A helical glutamine sits at the heart of this site on the phage gp6-like head-tail connector protein from Bacillota, hydrogen-bonding to the backbone of a helix in a 94-residue minibinder. Alongside, the binder's third strand pairs with a target strand. All structures and binding effects here are computed, not measured.

Target: MTVTDQVIAQAQQLAGDDQESELLNLLCRAAVSTLTAQLREDFTPESCREDFVTAASLYALSQWQRGRQSGLLREFKAGDLTLKSADGGSVSPEILREQAQELLRPYCKGAFSFRGV

Starting binder: SRFRFRGDPEALFPVPVPVDEGAEEMEYEYVFTYPPSYSKSDGLRNAARFKRYMKRVLRERGWELVRLIVEIETDEDGNVKVTYTVRARRRPPQ

This is the structural model for those sequences.
């Protein structure tokens, strides 16, 4: 299973229909592409798979929630991280991106940032 | 084998990470309770740092983190309760 396929498979838990499933595929592929470009030369998504899959899943989730005003998230698996919200409240897209950035910081170029999103 | 710890909301780290030398798996539960001024999003803010800390400490002792579960809820008084559940297993020889 490729890193991209793993990210997509986990994100599909959010899809309610085929249109949402296709949107999630696009967001996951964009997340993987964006984060791969930030890795230093000596790292690949596979060489830091667990942190990379988690970060890419969180980034895709952040973009998913931005497009939907407010996502009520009970449970979401992102690699080896599981997020639960017992009260069902929304989670800030900005915080999700910050967590993704923090997870990948050890593997990324020094100026890595999700500025402008 | 299980370990539970109630954290200090003003000091995320250090937290104790005891290992059971006779066990192949450990489950840790760390609970932090924050005042009502915290939002649920604030409760997520430390997830990556907590994962990195536990992963490092466990690895130094021959264990590996299998999963971190971060659960955020608001209690009856409006406090934000963040529970970090870490599942770990002993690393195989390599």
């Amino acid at each position: 299973m490729t890193v991209t396929d793993q990210v997509i498979a986990q994100a599909q838990q959010l899809a309610g229909d085929d249109q949402e499933s296709e949107l999630l595929n696009l967001l996951c592929r964009a997340a993987v592409s964006t984060l791969t470009a930030q890795l230093r030369e000596d790292f690949t998504p596979e060489s830091c798979r667990e942190d990379f899959v988690t970060a890419a899943s969180l980034y895709a989730l952040s973009q998913w929630q931005r497009g939907r005003q407010s996502g009520l998230l009970r449970e979401f698996k992102a690699g080896d991280l599981t997020l639960k919200s017992a009260d069902g409240g929304s989670v800030s897209p900005e915080i999700l991106r910050e967590q993704a950035q923090e997870l990948l910081r050890p593997y990324c170029k020094g100026a890595f940032s999700f500025r402008g999103v | 084998s299980r370990f539970r710890f109630r954290g200090d909301p003003e000091a995320l780290f250090p937290v104790p990470v005891p290992v059971d030398e006779g066990a192949e798996e450990m489950e840790y539960e760390y609970v932090f309770t924050y005042p009502p001024s915290y939002s649920k999003s604030d409760g997520l803010r430390n997830a990556a740092r907590f994962k990195r800390y536990m992963k490092r400490v466990l690895r130094e002792r021959g264990w590996e983190l299998v999963r971190l579960i971060v659960e955020i809820e608001t209690d009856e008084d409006g406090n934000v309760k963040v529970t970090y559940t870490v599942r770990a297993r002993r690393r195989p020889p390599q």

Each mutant of the binder is compared with the parent sequence, the best design up to that point.

Is A48I a gain-of-affinity replacement?

Prediction: No, it sharply reduces affinity. Ala48, on the binder's helix, lies against target Gln99, Glu102 and Leu103. Isoleucine loses the Glu102 contact and the backbone hydrogen bond to Gln99, suggesting that its bulk unseats the helix.

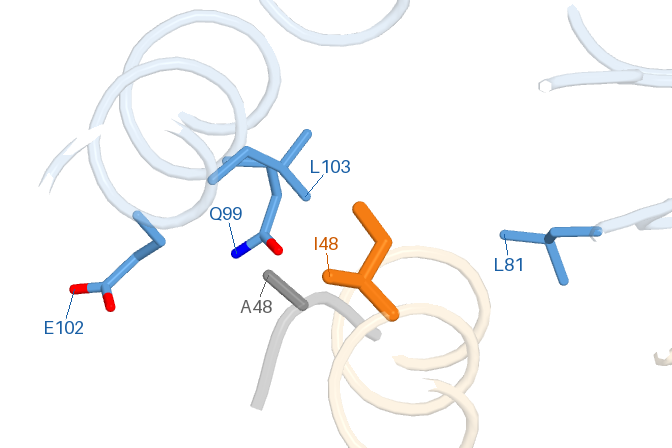
A48I beside target Gln99, Glu102 and Leu103, with the old side chain gray, the new one orange and target residues blue. The close-ups each come from a single predicted structure, whose polar contacts are dashed; the discussion ignores those that don't recur across predictions.

Would the A47V+E73G mutant bind more weakly than the parent sequence, or more strongly?

Prediction: More strongly, and both replacements carry forward. Val47 keeps the helix's backbone bond to target Gln99 and adds hydrophobic contact with Leu81. Strand position 73 only grazes target Ala86 before and after. The new packing may explain the gain, though neither replacement is tested alone.

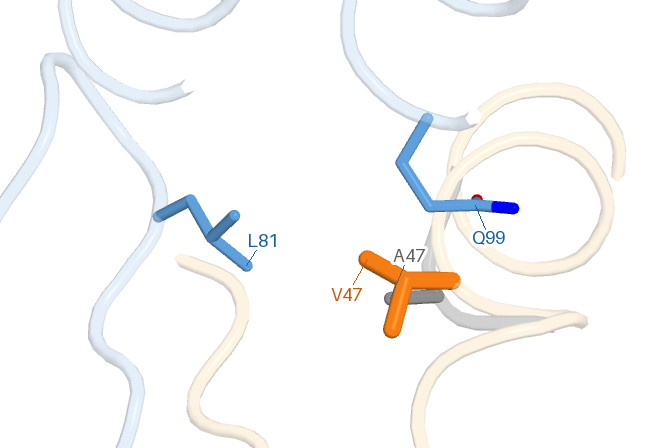
A47V with target Leu81 and Gln99.

Does K40D+E71Y raise binding?

Prediction: It doesn't; it lowers it greatly. In the parent sequence, Lys40 forms a salt bridge with target Asp87, and Glu71 rests against target Lys84. The mutant cannot be placed reliably. Repulsion between Asp40 and target Asp87 is plausible, but the tyrosine may contribute.

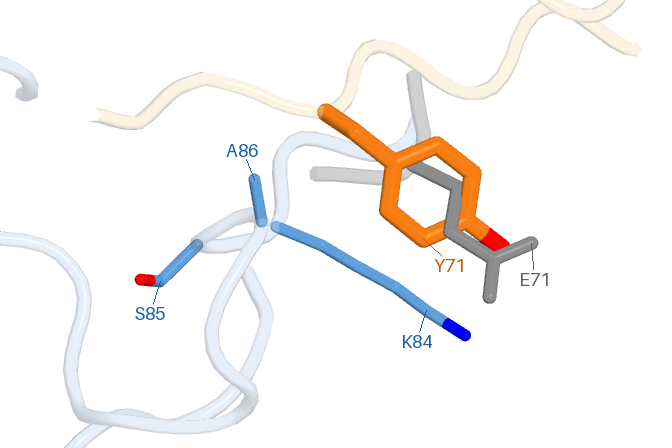
E71Y with target Lys84, Ser85 and Ala86.

Would K51R hurt how this binder sticks to the target?

Prediction: Yes, badly. Like lysine, arginine at this helix position pairs with target Asp51 and Asp80 and touches Leu103. Further along, binder Ser41 trades target Ser92 for Glu98, and binder Leu44 trades Val91 for Ile95. The unchanged local contacts do not explain the drop.

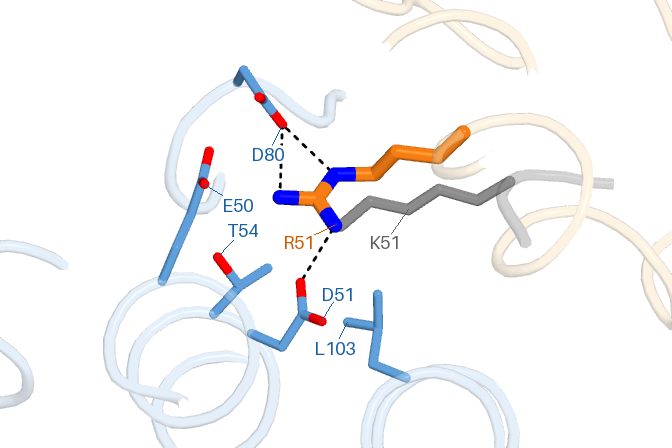
K51R with target Asp51, Asp80 and Leu103.

Does A48R retain, exceed or fall short of the parent sequence's binding?

Prediction: It falls far short. No dependable bound arrangement emerges. Alanine fits closely against target Glu102 and Leu103, so arginine probably lacks room, despite the acid nearby.

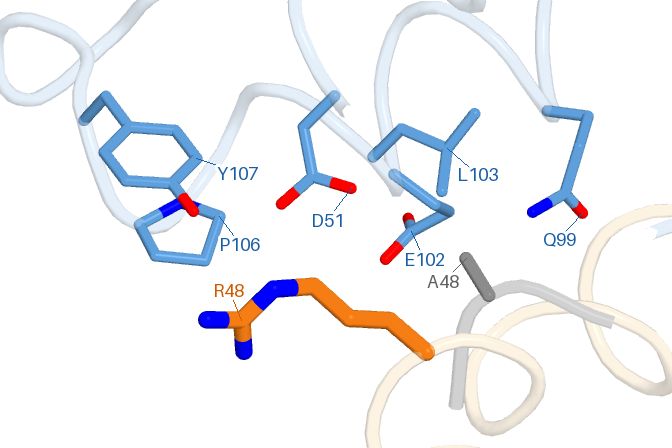
A48R with target Gln99, Glu102 and Leu103.

Does D42F+K51Y bring a gain in affinity?

Prediction: No, affinity drops steeply. Tyr51 hydrogen-bonds to target Asp80 and touches Leu81 and Leu103, but forfeits lysine's salt bridges to target Asp51 and Asp80. Helix position 42 loses its faint contact with target Ile95. Losing the positive charge is a likely cause, though the phenylalanine cannot be excluded.

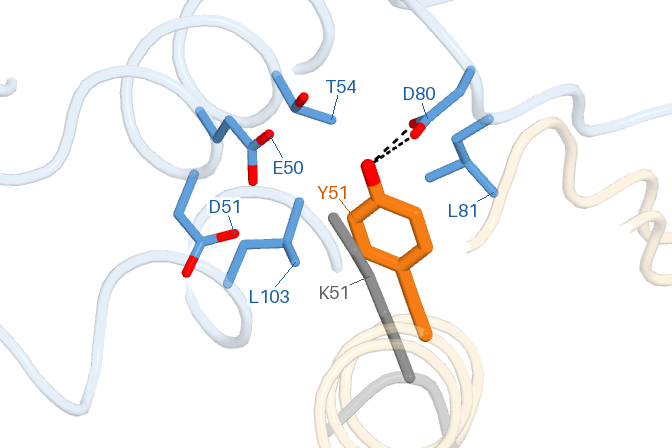
K51Y with target Asp51, Asp80, Leu81 and Leu103.

Would F13P+T74P make binding weaker or stronger?

Prediction: Much weaker. In the parent sequence, loop residue Phe13 has no lasting target contact, and strand residue Thr74 only brushes target Asp87. The mutant's placement is uncertain. Proline restricts the backbone and removes its amide hydrogen, so either replacement might distort the binder.

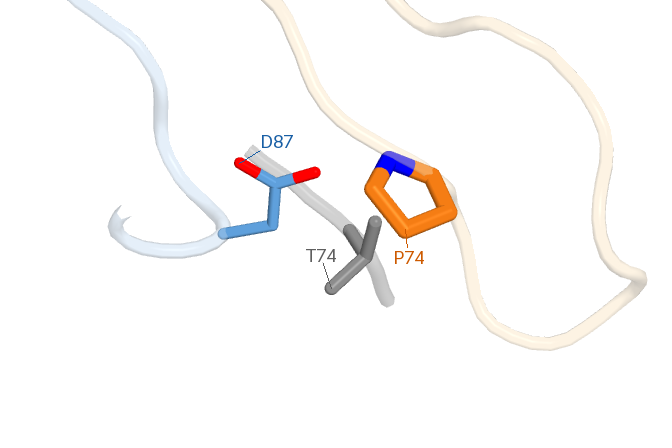
T74P with target Asp87.

Does L68M raise binding?

Prediction: It doesn't; binding is about flat, and leucine stays. Both residues lie against target Leu81 and keep the strand's backbone bonds to target Asp80 and Thr82. A similarly sized hydrophobic side chain appears to do the same job.

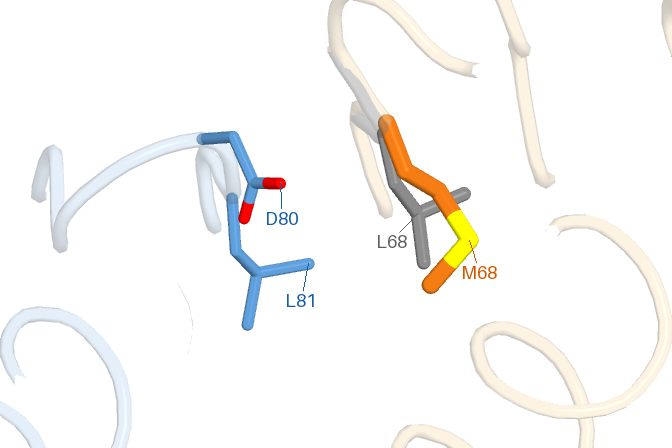
L68M with target Asp80 and Leu81.

Would I72V+T74R hurt the binder's grip?

Prediction: Yes, severely. Val72 preserves the backbone pairing with target Lys84 and Ala86, and Arg74 adds a backbone bond to target Asp87. On the helix, however, Ser41 and Arg45 lose hydrogen bonds to target Ser92 and Gln99 as other contacts form. The helix may shift, but neither replacement can be singled out.

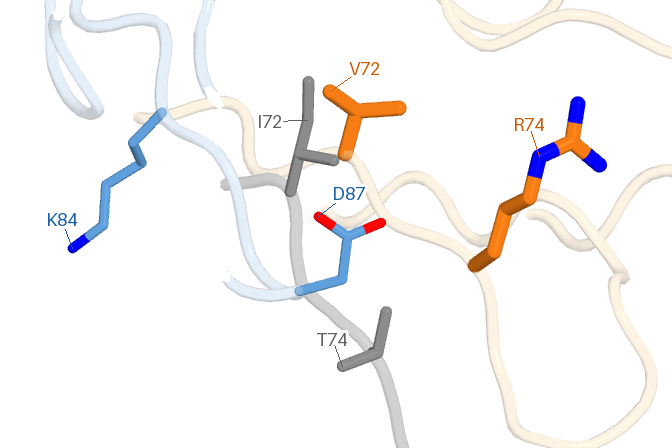
I72V+T74R with target Lys84 and Asp87.

Does S41D match, exceed or fall short of the parent sequence's binding?

Prediction: It exceeds it and is kept. Asp41 retains serine's hydrogen bond to the backbone of target Ser92, adds one to that residue's side chain and reaches target Ile95. A carboxylate can accept hydrogen bonds from both amide and hydroxyl groups, which probably anchors this end of the helix.

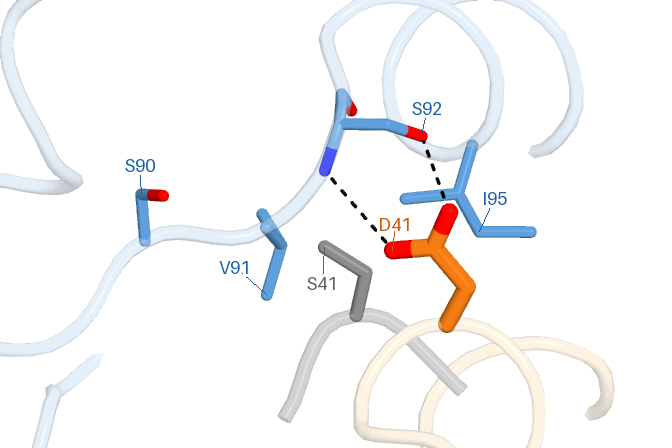
S41D with target Ser92 and Ile95.

Is V47L+L68Q a gain-of-affinity combination?

Prediction: No, it greatly reduces affinity. Binder Val47 and Leu68 both cover target Leu81 in the parent sequence, whereas the mutant yields no trustworthy complex. The larger leucine may crowd this hydrophobic patch, the polar glutamine may suit it poorly, or both.

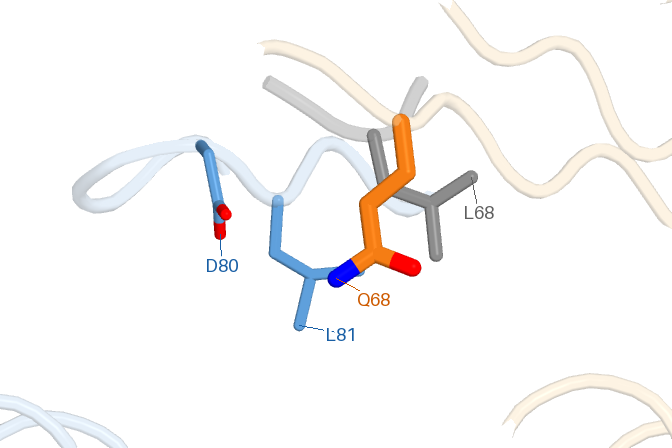
L68Q with target Asp80 and Leu81.

Would the I69L mutant bind more weakly or more strongly?

Prediction: Probably neither, so isoleucine stays. Ile69 lies across target Thr82 and Lys84, while leucine touches only Thr82. Binder Arg67 also loses its contacts with target Gly79, Asp80 and Thr82, suggesting some tolerance among these strand side chains.

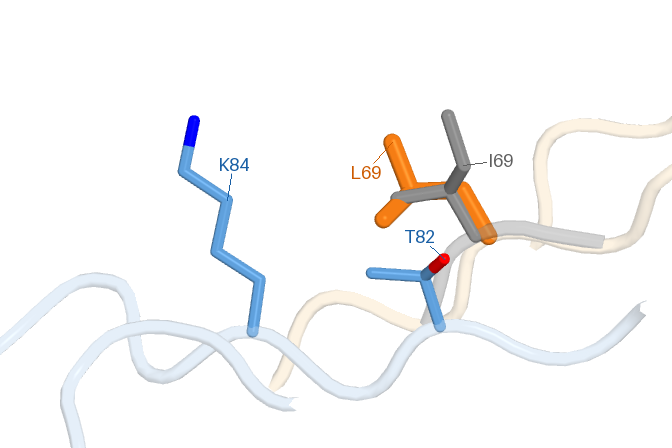
I69L with target Thr82 and Lys84.

Does A48V raise binding?

Prediction: It doesn't; it lowers it. Valine keeps alanine's contacts and adds packing against target Gln99, but binder Lys55 loses its salt bridge to target Asp51. Even modest extra bulk seems to disturb how the helix sits.

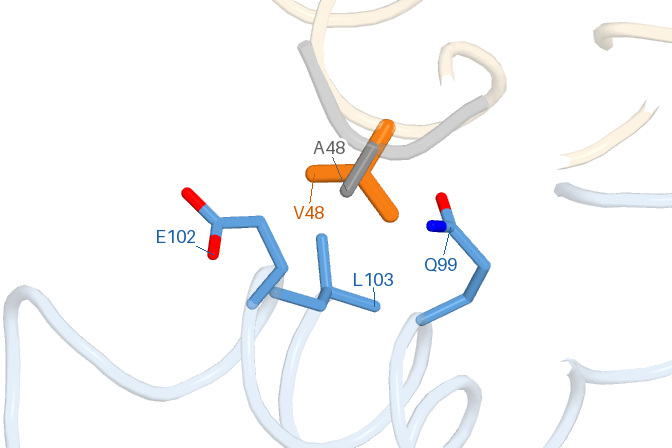
A48V with target Gln99, Glu102 and Leu103.

Would P14N+K51R hurt binding?

Prediction: No, it should help, and both replacements are kept. Loop position 14 has no lasting target contact either way. Arg51 keeps the salt bridges to target Asp51 and Asp80 and adds contact with Leu103, while binder Arg52 gains a salt bridge to target Glu102. Since K51R alone fares badly in an earlier parent sequence, its effect may depend on Asn14 or the now present Asp41.

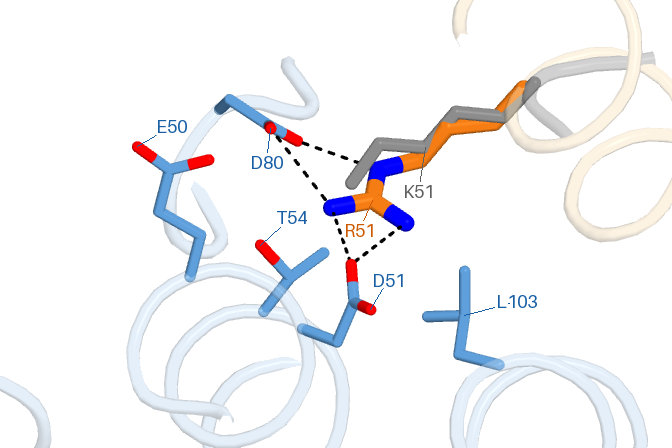
K51R with target Asp51, Asp80 and Leu103.

Does R49V+L68K retain, exceed or fall short of the parent sequence's binding?

Prediction: It falls short. Val49 still touches target Glu102, and Lys68 keeps the strand pairing and the contact with target Leu81. Nearby, binder Leu65 and Arg67 lose contacts with target Asp80 and Gly79, respectively. A charge beside hydrophobic Leu81 may be costly, as may removing one beside acidic Glu102.

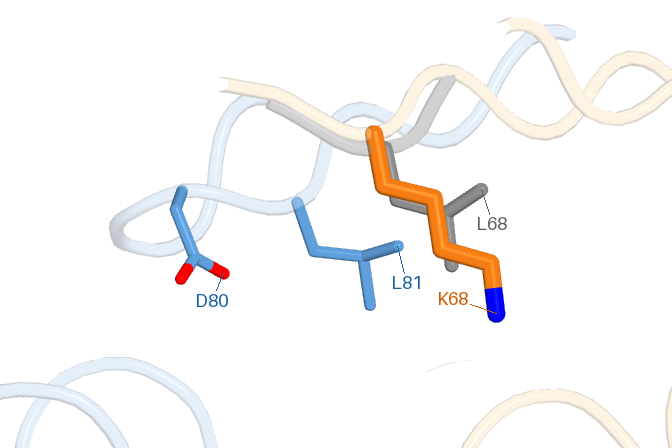
L68K with target Asp80 and Leu81.

Does D41N+G73V bring a gain in affinity?

Prediction: No, affinity falls sharply. Asn41 holds the backbone of target Ser92 but loses the bond to its side chain. Val73, like glycine, only skims target Ala86 and Asp87, yet neighbouring binder Ile72 loses its backbone bond to Ala86. Either loss could matter.

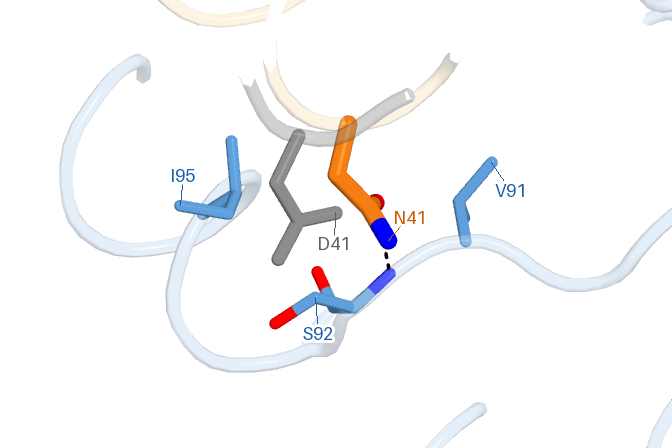
D41N with target Val91, Ser92 and Ile95.

The best design overall carries P14N+S41D+A47V+K51R+E73G. Its interface is modelled confidently, and it is predicted to bind far better than the start.

Final binder: SRFRFRGDPEALFNVPVPVDEGAEEMEYEYVFTYPPSYSKDDGLRNVARFRRYMKRVLRERGWELVRLIVEIGTDEDGNVKVTYTVRARRRPPQ

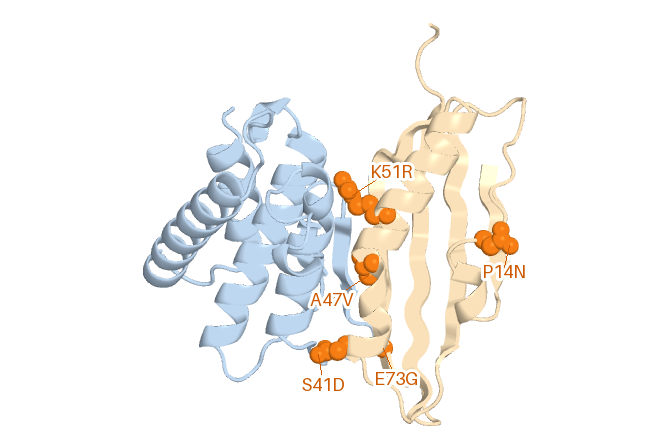
The final complex, with the target pale blue, the binder pale orange and side chains that differ from the start as orange spheres.

The predictions favor a helix seated closely against target Gln99, beside a strand whose residues 68, 70 and 72 pair with the target backbone from Asp80 to Ala86. On the helix, they favor aspartate at 41 for target Ser92, a small alanine at 48, and positive side chains at 40 for target Asp87 and at 51 for target Asp51 and Asp80. The choice of lysine or arginine at 51 depends on the rest of the sequence. Target Leu81 appears best served by valine at binder position 47 and leucine or methionine at 68.

The clearest thing to avoid is extra bulk at binder position 48. With less certainty, since the evidence comes from paired replacements, the predictions also disfavor an acid at 40, a neutral residue at 51, polar or charged side chains at 68, and proline at 13 or 74.